Interviewer: The binder covers a mostly helical surface of a Bacillus SCP2 domain-containing protein, where aromatic and aliphatic side chains lie among basic ones.

The target is: MDKLFARIQRECFERKHLFPILPSNPLTVLFDSNDETWMFSLSKSQMDWKKGTISSPHLHLCGTDEIFRNILLGEERLLTAVKRKDVSIFGSFRLQLQLEAILWLCKEREETVVLGRLG

The starting minibinder is: NYGIENLSKKEYEDGMEFLKQLLTKYAVKALKLGIPESEVEAVIKDRFPDLADAVMKAAREALN

In silico complex, binder last:
């Protein structure tokens, strides 16, 4: 999980065209599985993550470690997994869409001329 | 906090409008950084096909 969150941080802060989709105030997301729970906080200014839970996250995801890895790698779309019932998600629909957009645009891909690198 | 099973039509439409606005800001920034318009459109079409035409139209208008 650490490496996956670190990759997202790197992509979002190195690819300047991604900044406008990042939230101005921290968006707190809880990834809750049977094996472990992770908190991920993301904003335009910083990203943080840790093992453990928090009270009152903006988004609370329940699923397996495996589905969470696929979502964070960009191999699985967040709301597709929710529609299939592989993930339960709680929180504002706007924030669900924002998180999905961040993760889907941030996904690791082959290097392309399309939005792959800044300058 | 109870999940999306009770999502109203209004909540869905408001959410999709919010997403369109986010993607428009993304596209505007990418174009200002010198990424070719065809490449920006291709990424948005690939990942958000239902919104791509509206987003690119709004992005072009924001730059004029």
């Amino acid at each position: 999980m650490d490496k996956l969150f670190a990759r997202i941080q790197r992509e979002c802060f190195e690819r300047k065209h991604l900044f406008p989709i990042l939230p101005s105030n921290p968006l707190t997301v809880l990834f809750d599985s049977n094996d472990e729970t992770w908190m991920f906080s993301l904003s335009k200014s910083q990203m943080d993550w840790k093992k453990g839970t928090i009270s009152s996250p903006h988004l609370h995801l329940c699923g397996t470690d495996e589905i969470f890895r696929n979502i964070l790698l960009g191999e699985e779309r967040l709301l597709t997994a929710v529609k299939r019932k592989d993930v339960s998600i709680f929180g504002s629909f706007r924030l669900q869409l924002q998180l999905e957009a961040i993760l889907w645009l941030c996904k690791e891909r082959e290097e392309t001329v399309v939005l792959g690198r800044l300058g | 906090n109870y999940g999306i099973e009770n999502l109203s039509k209004k909540e869905y439409e408001d959410g999709m409008e919010f997403l369109k606005q986010l993607l428009t800001k993304y596209a505007v920034k990418a174009l200002k950084l010198g990424i070719p318009e065809s490449e920006v459109e291709a990424v948005i079409k690939d990942r958000f096909p239902d919104l791509a035409d509206a987003v690119m139209k709004a992005a072009r208008e924001a730059l004029n």

Designer: All structures and binding outcomes here are computed, not measured.

Interviewer: Would you expect glutamate in place of Asp46, which makes no steady contact from the binder's second helix, to loosen its hold?

Designer: No, the predicted hold is about unchanged. Glutamate finds no partner either.

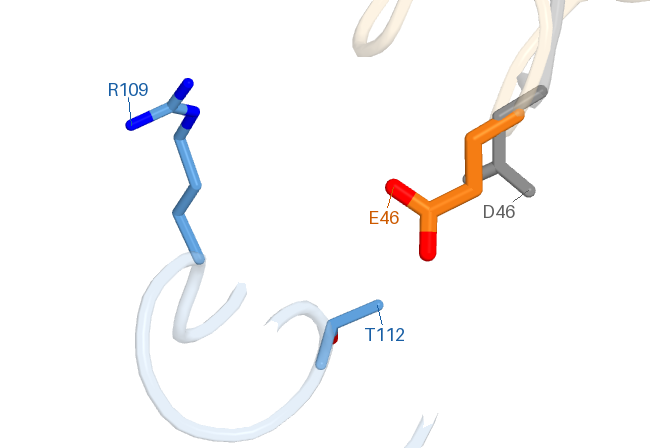
Glutamate (orange) in place of binder Asp46 (gray), with target Arg109 and Thr112 (blue). Throughout, dashed lines are the polar contacts of just the one model drawn; the discussion ignores those that don't recur across predictions.

Interviewer: Gly15, in the binder's first helix, grazes target Phe93, Arg94 and Leu97. Would phenylalanine in its place outcompete the running best?

Designer: No, it would plausibly lose badly. No reliable pose emerges, so I can only infer that the ring lacks room.

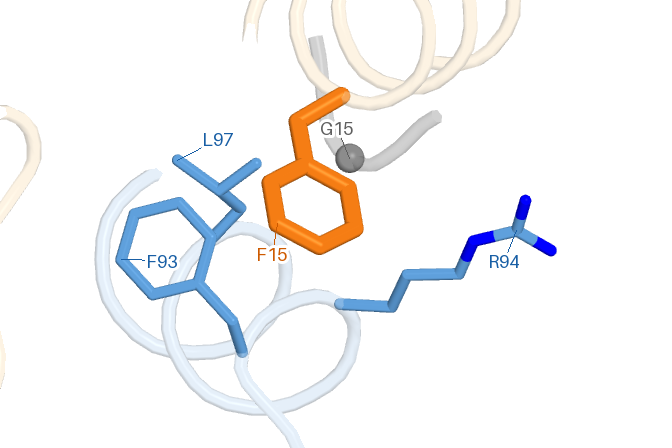
Phenylalanine in place of Gly15, with target Phe93, Arg94 and Leu97.

Interviewer: How does methionine fare in place of Gly3, a binder loop residue without steady contacts?

Designer: About equally, by prediction. It reaches target Gly91, apparently adding little.

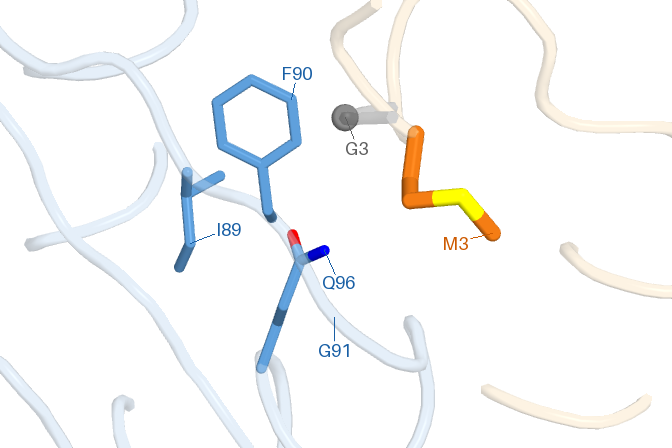
Methionine in place of Gly3, with target Phe90 and Gly91.

Interviewer: Binder Lys29 lies against target Lys16, His17 and Pro20, while Ala62, in the third helix, has no partner. Rank glutamine in place of Lys29, plus glutamate in place of Ala62, against the running best.

Designer: They look equivalent in the model. Glutamine keeps target His17 and Pro20, and binder Phe48 leaves target Arg77. A new salt bridge from binder Glu5 to target Lys85 may offset the losses.

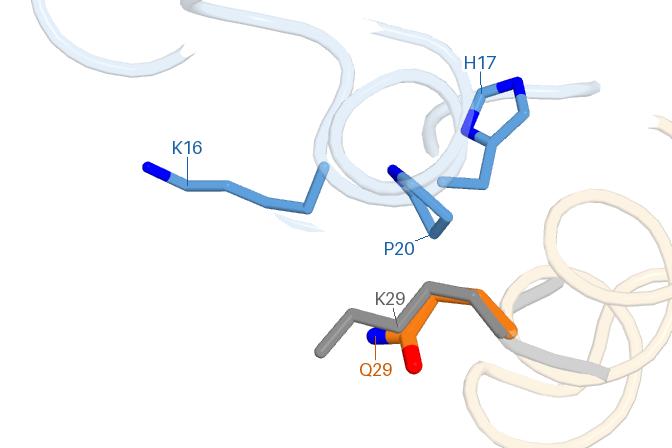
Glutamine in place of Lys29, with target Lys16, His17 and Pro20.

Interviewer: In the binder's first helix, Glu11 brushes target Phe93 and Asp14 has no steady contact. Would leucine and tyrosine in their respective places loosen the hold?

Designer: Yes, it is predicted to loosen. Their contacts stay much the same, and binder Arg47 even gains a hydrogen bond to target Trp104, so the loss is unexplained.

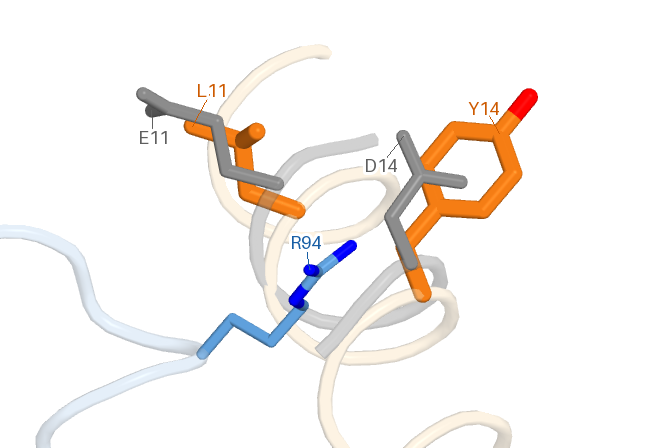
Leucine in place of Glu11 and tyrosine in place of Asp14, with target Arg94.

Interviewer: Phe18, in the same helix, rests on target Arg94 and Gln98. Would isoleucine in its place outcompete the running best?

Designer: No, I'd expect it to lose heavily. Isoleucine keeps only Arg94, and binder Arg47 loses its hydrogen bond to target Trp104. Spanning both partners probably takes the ring's reach.

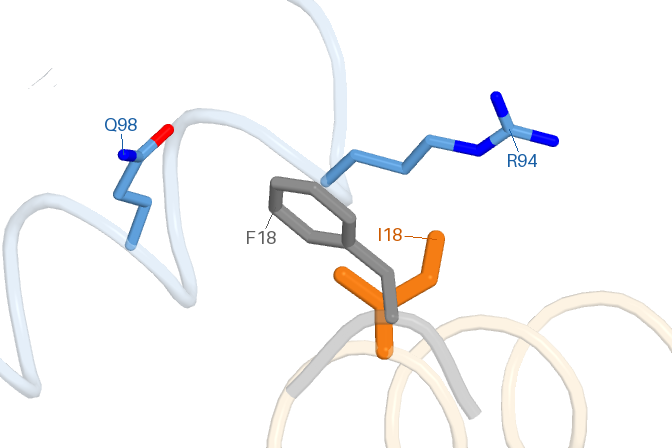
Isoleucine in place of Phe18, with target Arg94 and Gln98.

Interviewer: How does glutamate fare in place of the binder's unengaged Asp14?

Designer: About equally, as computed. It keeps the charge and still makes no lasting contact.

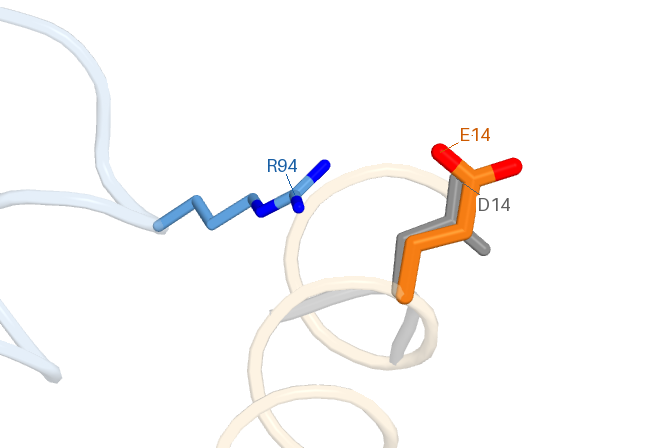
Glutamate in place of Asp14, with target Arg94.

Interviewer: Ala30, in the binder's first helix, touches target His17, and Glu39, in its second, touches target Val114. Rank serine in place of Ala30, plus threonine in place of Glu39.

Designer: The variant is predicted stronger and becomes the running best, so both swaps carry forward. Serine hydrogen-bonds to His17, while threonine has no steady contact. A small hydroxyl plausibly suits the polar histidine ring, but neither swap is tested alone.

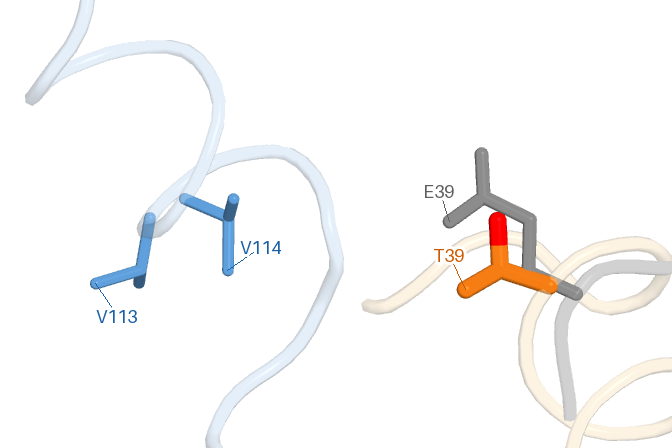
Threonine in place of Glu39, with target Val113 and Val114.

Interviewer: The binder's loop residue Tyr2 now leans on target Phe90. Would leucine in its place loosen the hold?

Designer: No, the modelled hold is similar. Leucine loses that contact, which seems dispensable.

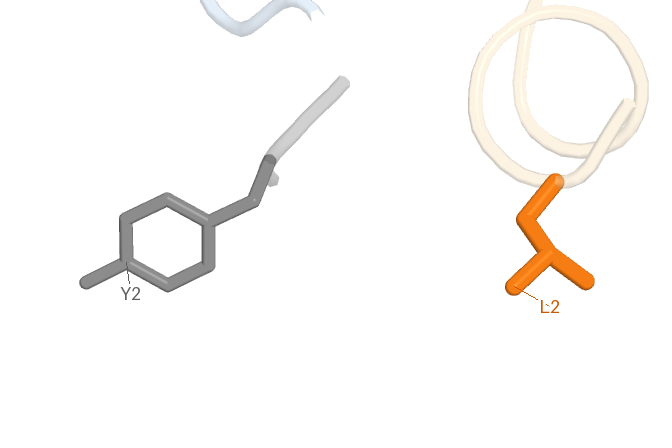
Leucine in place of Tyr2, with the old binder laid onto the new pose.

Interviewer: Binder Ile4, in that loop, touches target Phe93, and binder Leu22, within the first helix, touches target Ile21 and Gln98. Would alanine in place of Ile4, with proline in place of Leu22, outcompete the running best?

Designer: No, it is predicted to fall far behind. Alanine loses contact, proline keeps only Ile21, and the pose shifts. Proline lacks the amide hydrogen a helix needs, so I suspect distortion, though either swap could contribute.

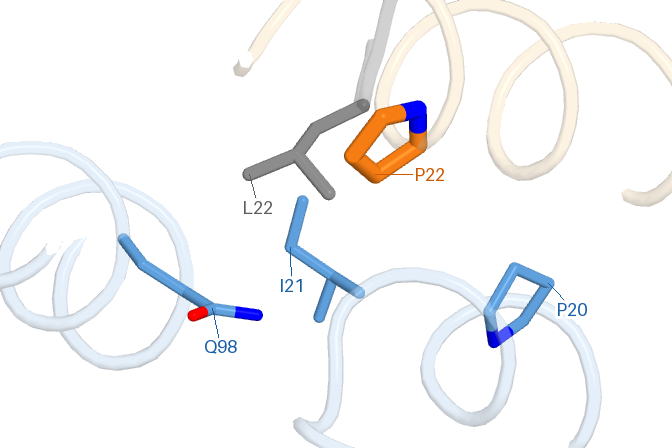
Proline in place of Leu22, with target Pro20, Ile21 and Gln98.

Interviewer: How does valine fare in place of Phe18, the binder's ring across target Arg94 and Gln98?

Designer: Worse, in the prediction. Like isoleucine, valine misses Gln98, again suggesting too little reach. Binder Ile4 also slips off target Phe93.

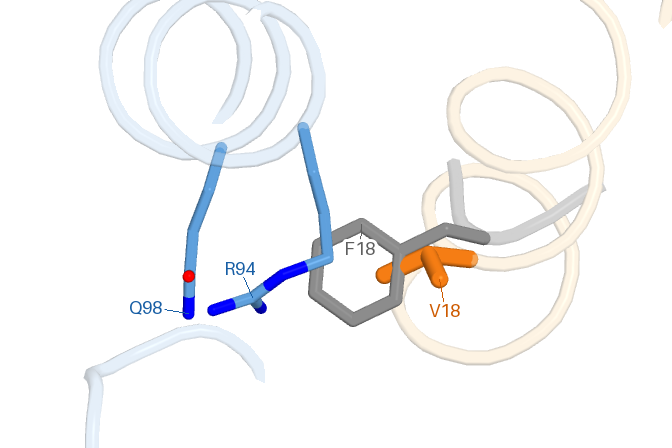
Valine in place of Phe18, with target Arg94 and Gln98.

Interviewer: Rank asparagine in place of Tyr2, which meets target Phe90, plus glutamine in place of Glu17, unengaged on the first helix.

Designer: The variant and the running best look equivalent in the model. Asparagine skims target Ile89 and Phe90, glutamine stays free, and binder Arg47 leaves target Leu105. Neither swapped position seems critical.

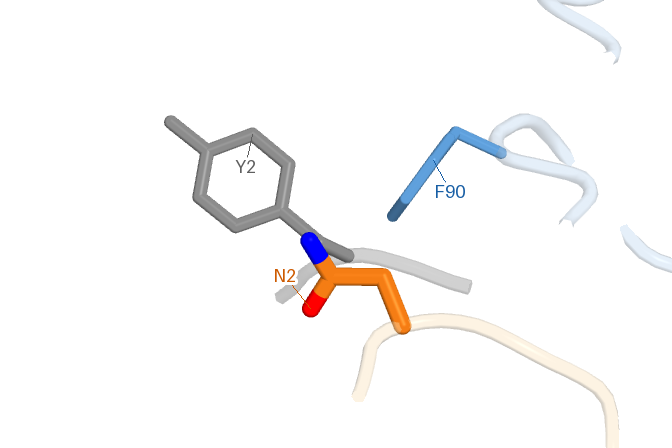
Asparagine in place of Tyr2, with target Phe90.

Interviewer: Leu33, late in the binder's first helix, covers target Lys16 and His17. Would proline in its place loosen the hold?

Designer: Yes, the computed hold loosens. Proline only grazes target Leu118, and binder Ser30 and Ile35 both lose target His17. The helix end is probably disturbed.

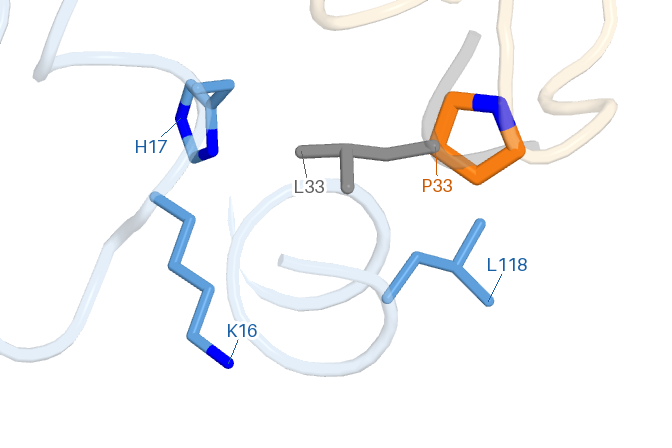
Proline in place of Leu33, with target Lys16, His17 and Leu118.

Interviewer: Would phenylalanine in place of Ile4, which sits against target Phe93, outcompete the running best?

Designer: Plausibly not; the predictions are evenly matched. The ring keeps that contact, apparently an adequate hydrophobic substitute, although binder Tyr2 leaves target Phe90.

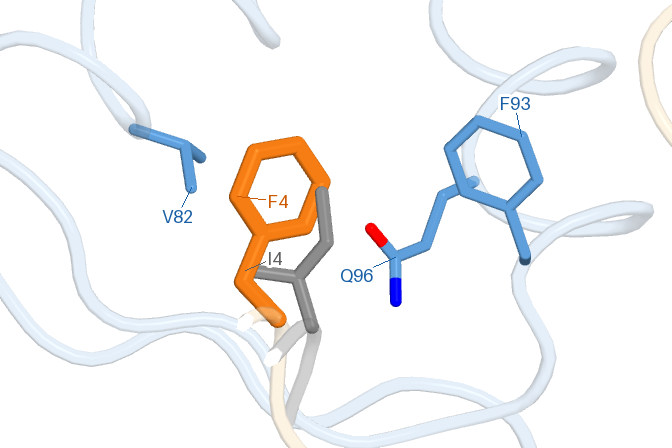
Phenylalanine in place of Ile4, with target Val82, Phe93 and Gln96.

Interviewer: Binder Gly15 skims target Phe93, Arg94 and Leu97, and binder Lys29 meets target Lys16, His17 and Pro20. How does tyrosine in place of Gly15, with phenylalanine in place of Lys29, fare?

Designer: Far worse, by prediction. Both rings contact those same partners, but binder Tyr12 and Met16 lose target Phe93 and Leu97. Bulk at position 15 may crowd out its neighbors, which fits the earlier phenylalanine there, though this pair cannot separate the swaps.

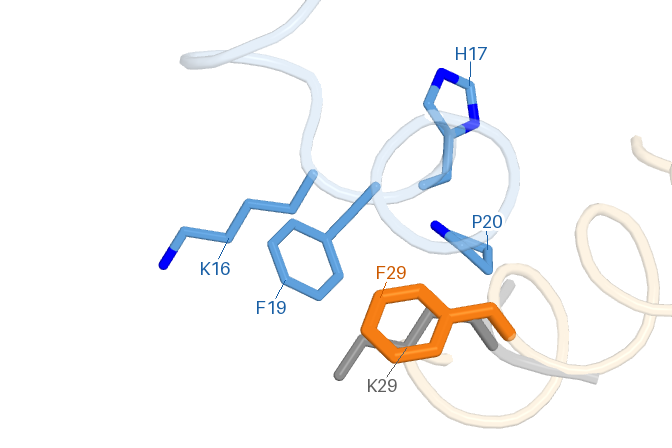
Phenylalanine in place of Lys29, with target Lys16, His17 and Pro20.

Interviewer: Rank proline in place of Glu11, which lightly touches target Phe93.

Designer: The running best is predicted to bind more strongly. Proline still brushes Phe93, but the pose shifts and binder Ser30 loses its bond to target His17. Proline may alter how the first helix seats.

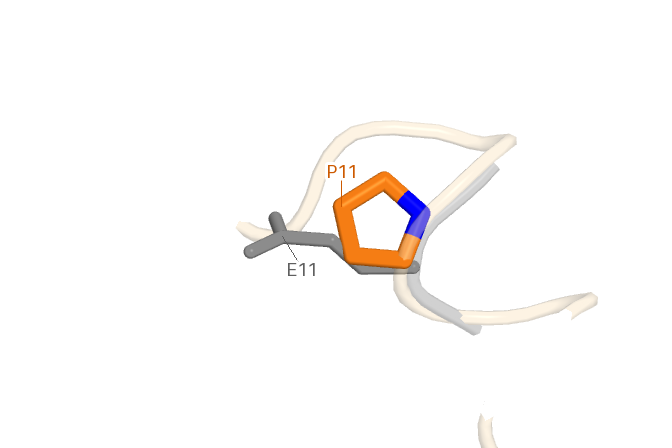
Proline in place of binder Glu11.

Interviewer: Would tyrosine in place of Ser30, which hydrogen-bonds to target His17, loosen the hold?

Designer: Yes, it loosens in the model. Tyrosine bonds to that histidine's backbone and contacts both it and target Leu115. However, binder Tyr26, Lys29 and Leu33 each lose a contact, suggesting the ring displaces its neighbors.

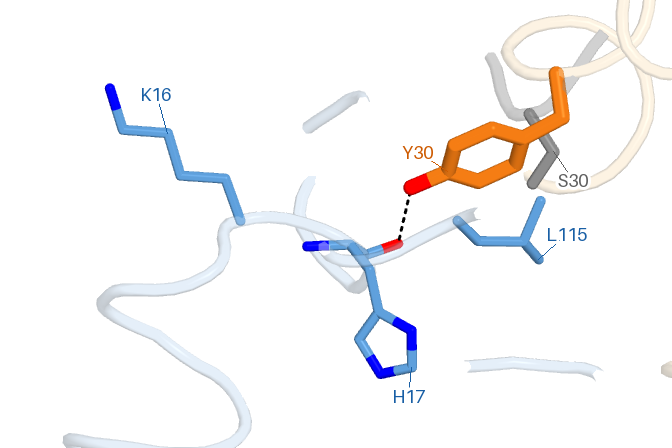
Tyrosine in place of Ser30, with target Lys16, His17 and Leu115.

Interviewer: Arg47, in the binder's second helix, hydrogen-bonds to target Arg77 and Trp104 and lies against target Trp104, Leu105 and Lys107. Would lysine in its place outcompete the running best?

Designer: Yes, it is predicted to, and the swap is kept. Lysine retains the partners other than Lys107, and its backbone adds a hydrogen bond to Trp104. Though still positive, it no longer sits close to Lys107, which probably eases repulsion.

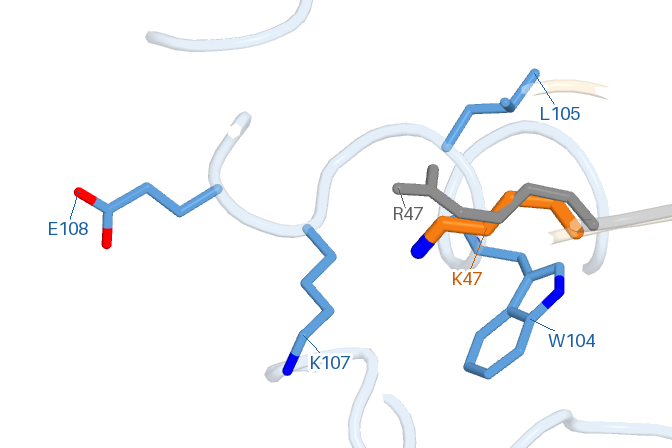
Lysine in place of Arg47, with target Trp104, Leu105 and Lys107.

Interviewer: Which design is best overall?

Designer: The one with Ser30, Thr39 and Lys47. It is predicted to bind far better than the start, with a confidently modelled interface.

Its sequence is: NYGIENLSKKEYEDGMEFLKQLLTKYAVKSLKLGIPESTVEAVIKDKFPDLADAVMKAAREALN

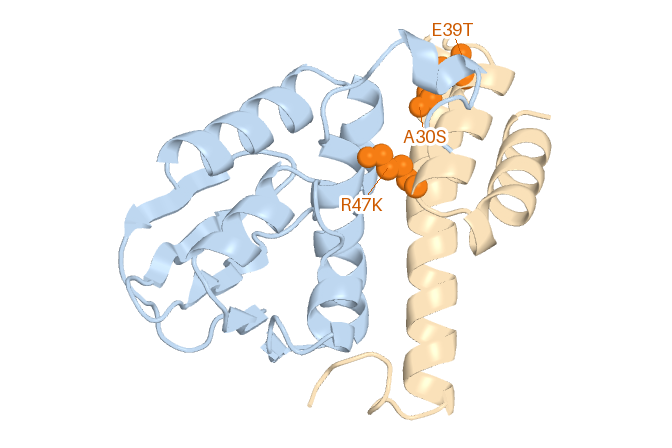
The final complex, with the target pale blue, the binder pale orange and the changed side chains as orange spheres.

Interviewer: What does this target want from a binder?

Designer: The predictions favor an unbroken first helix with a hydrophobic face: Tyr12 on target Phe93, Met16 and Leu19 on target Leu97, Leu22 on target Ile21, and the Phe18 ring across target Arg94 and Gln98. Around target His17, they favor binder Tyr26, Leu33 and a small hydrogen-bonding residue at 30, whose benefit appears together with Thr39. Against target Trp104 and Leu105, they favor binder Phe48 and lysine over arginine at 47.

They disfavor bulky rings at binder positions 15 and 30, branched aliphatic side chains at 18, and proline in the first helix, while the binder's opening loop tolerates several swaps. New contacts appear to be a poor trade when they push established ones aside.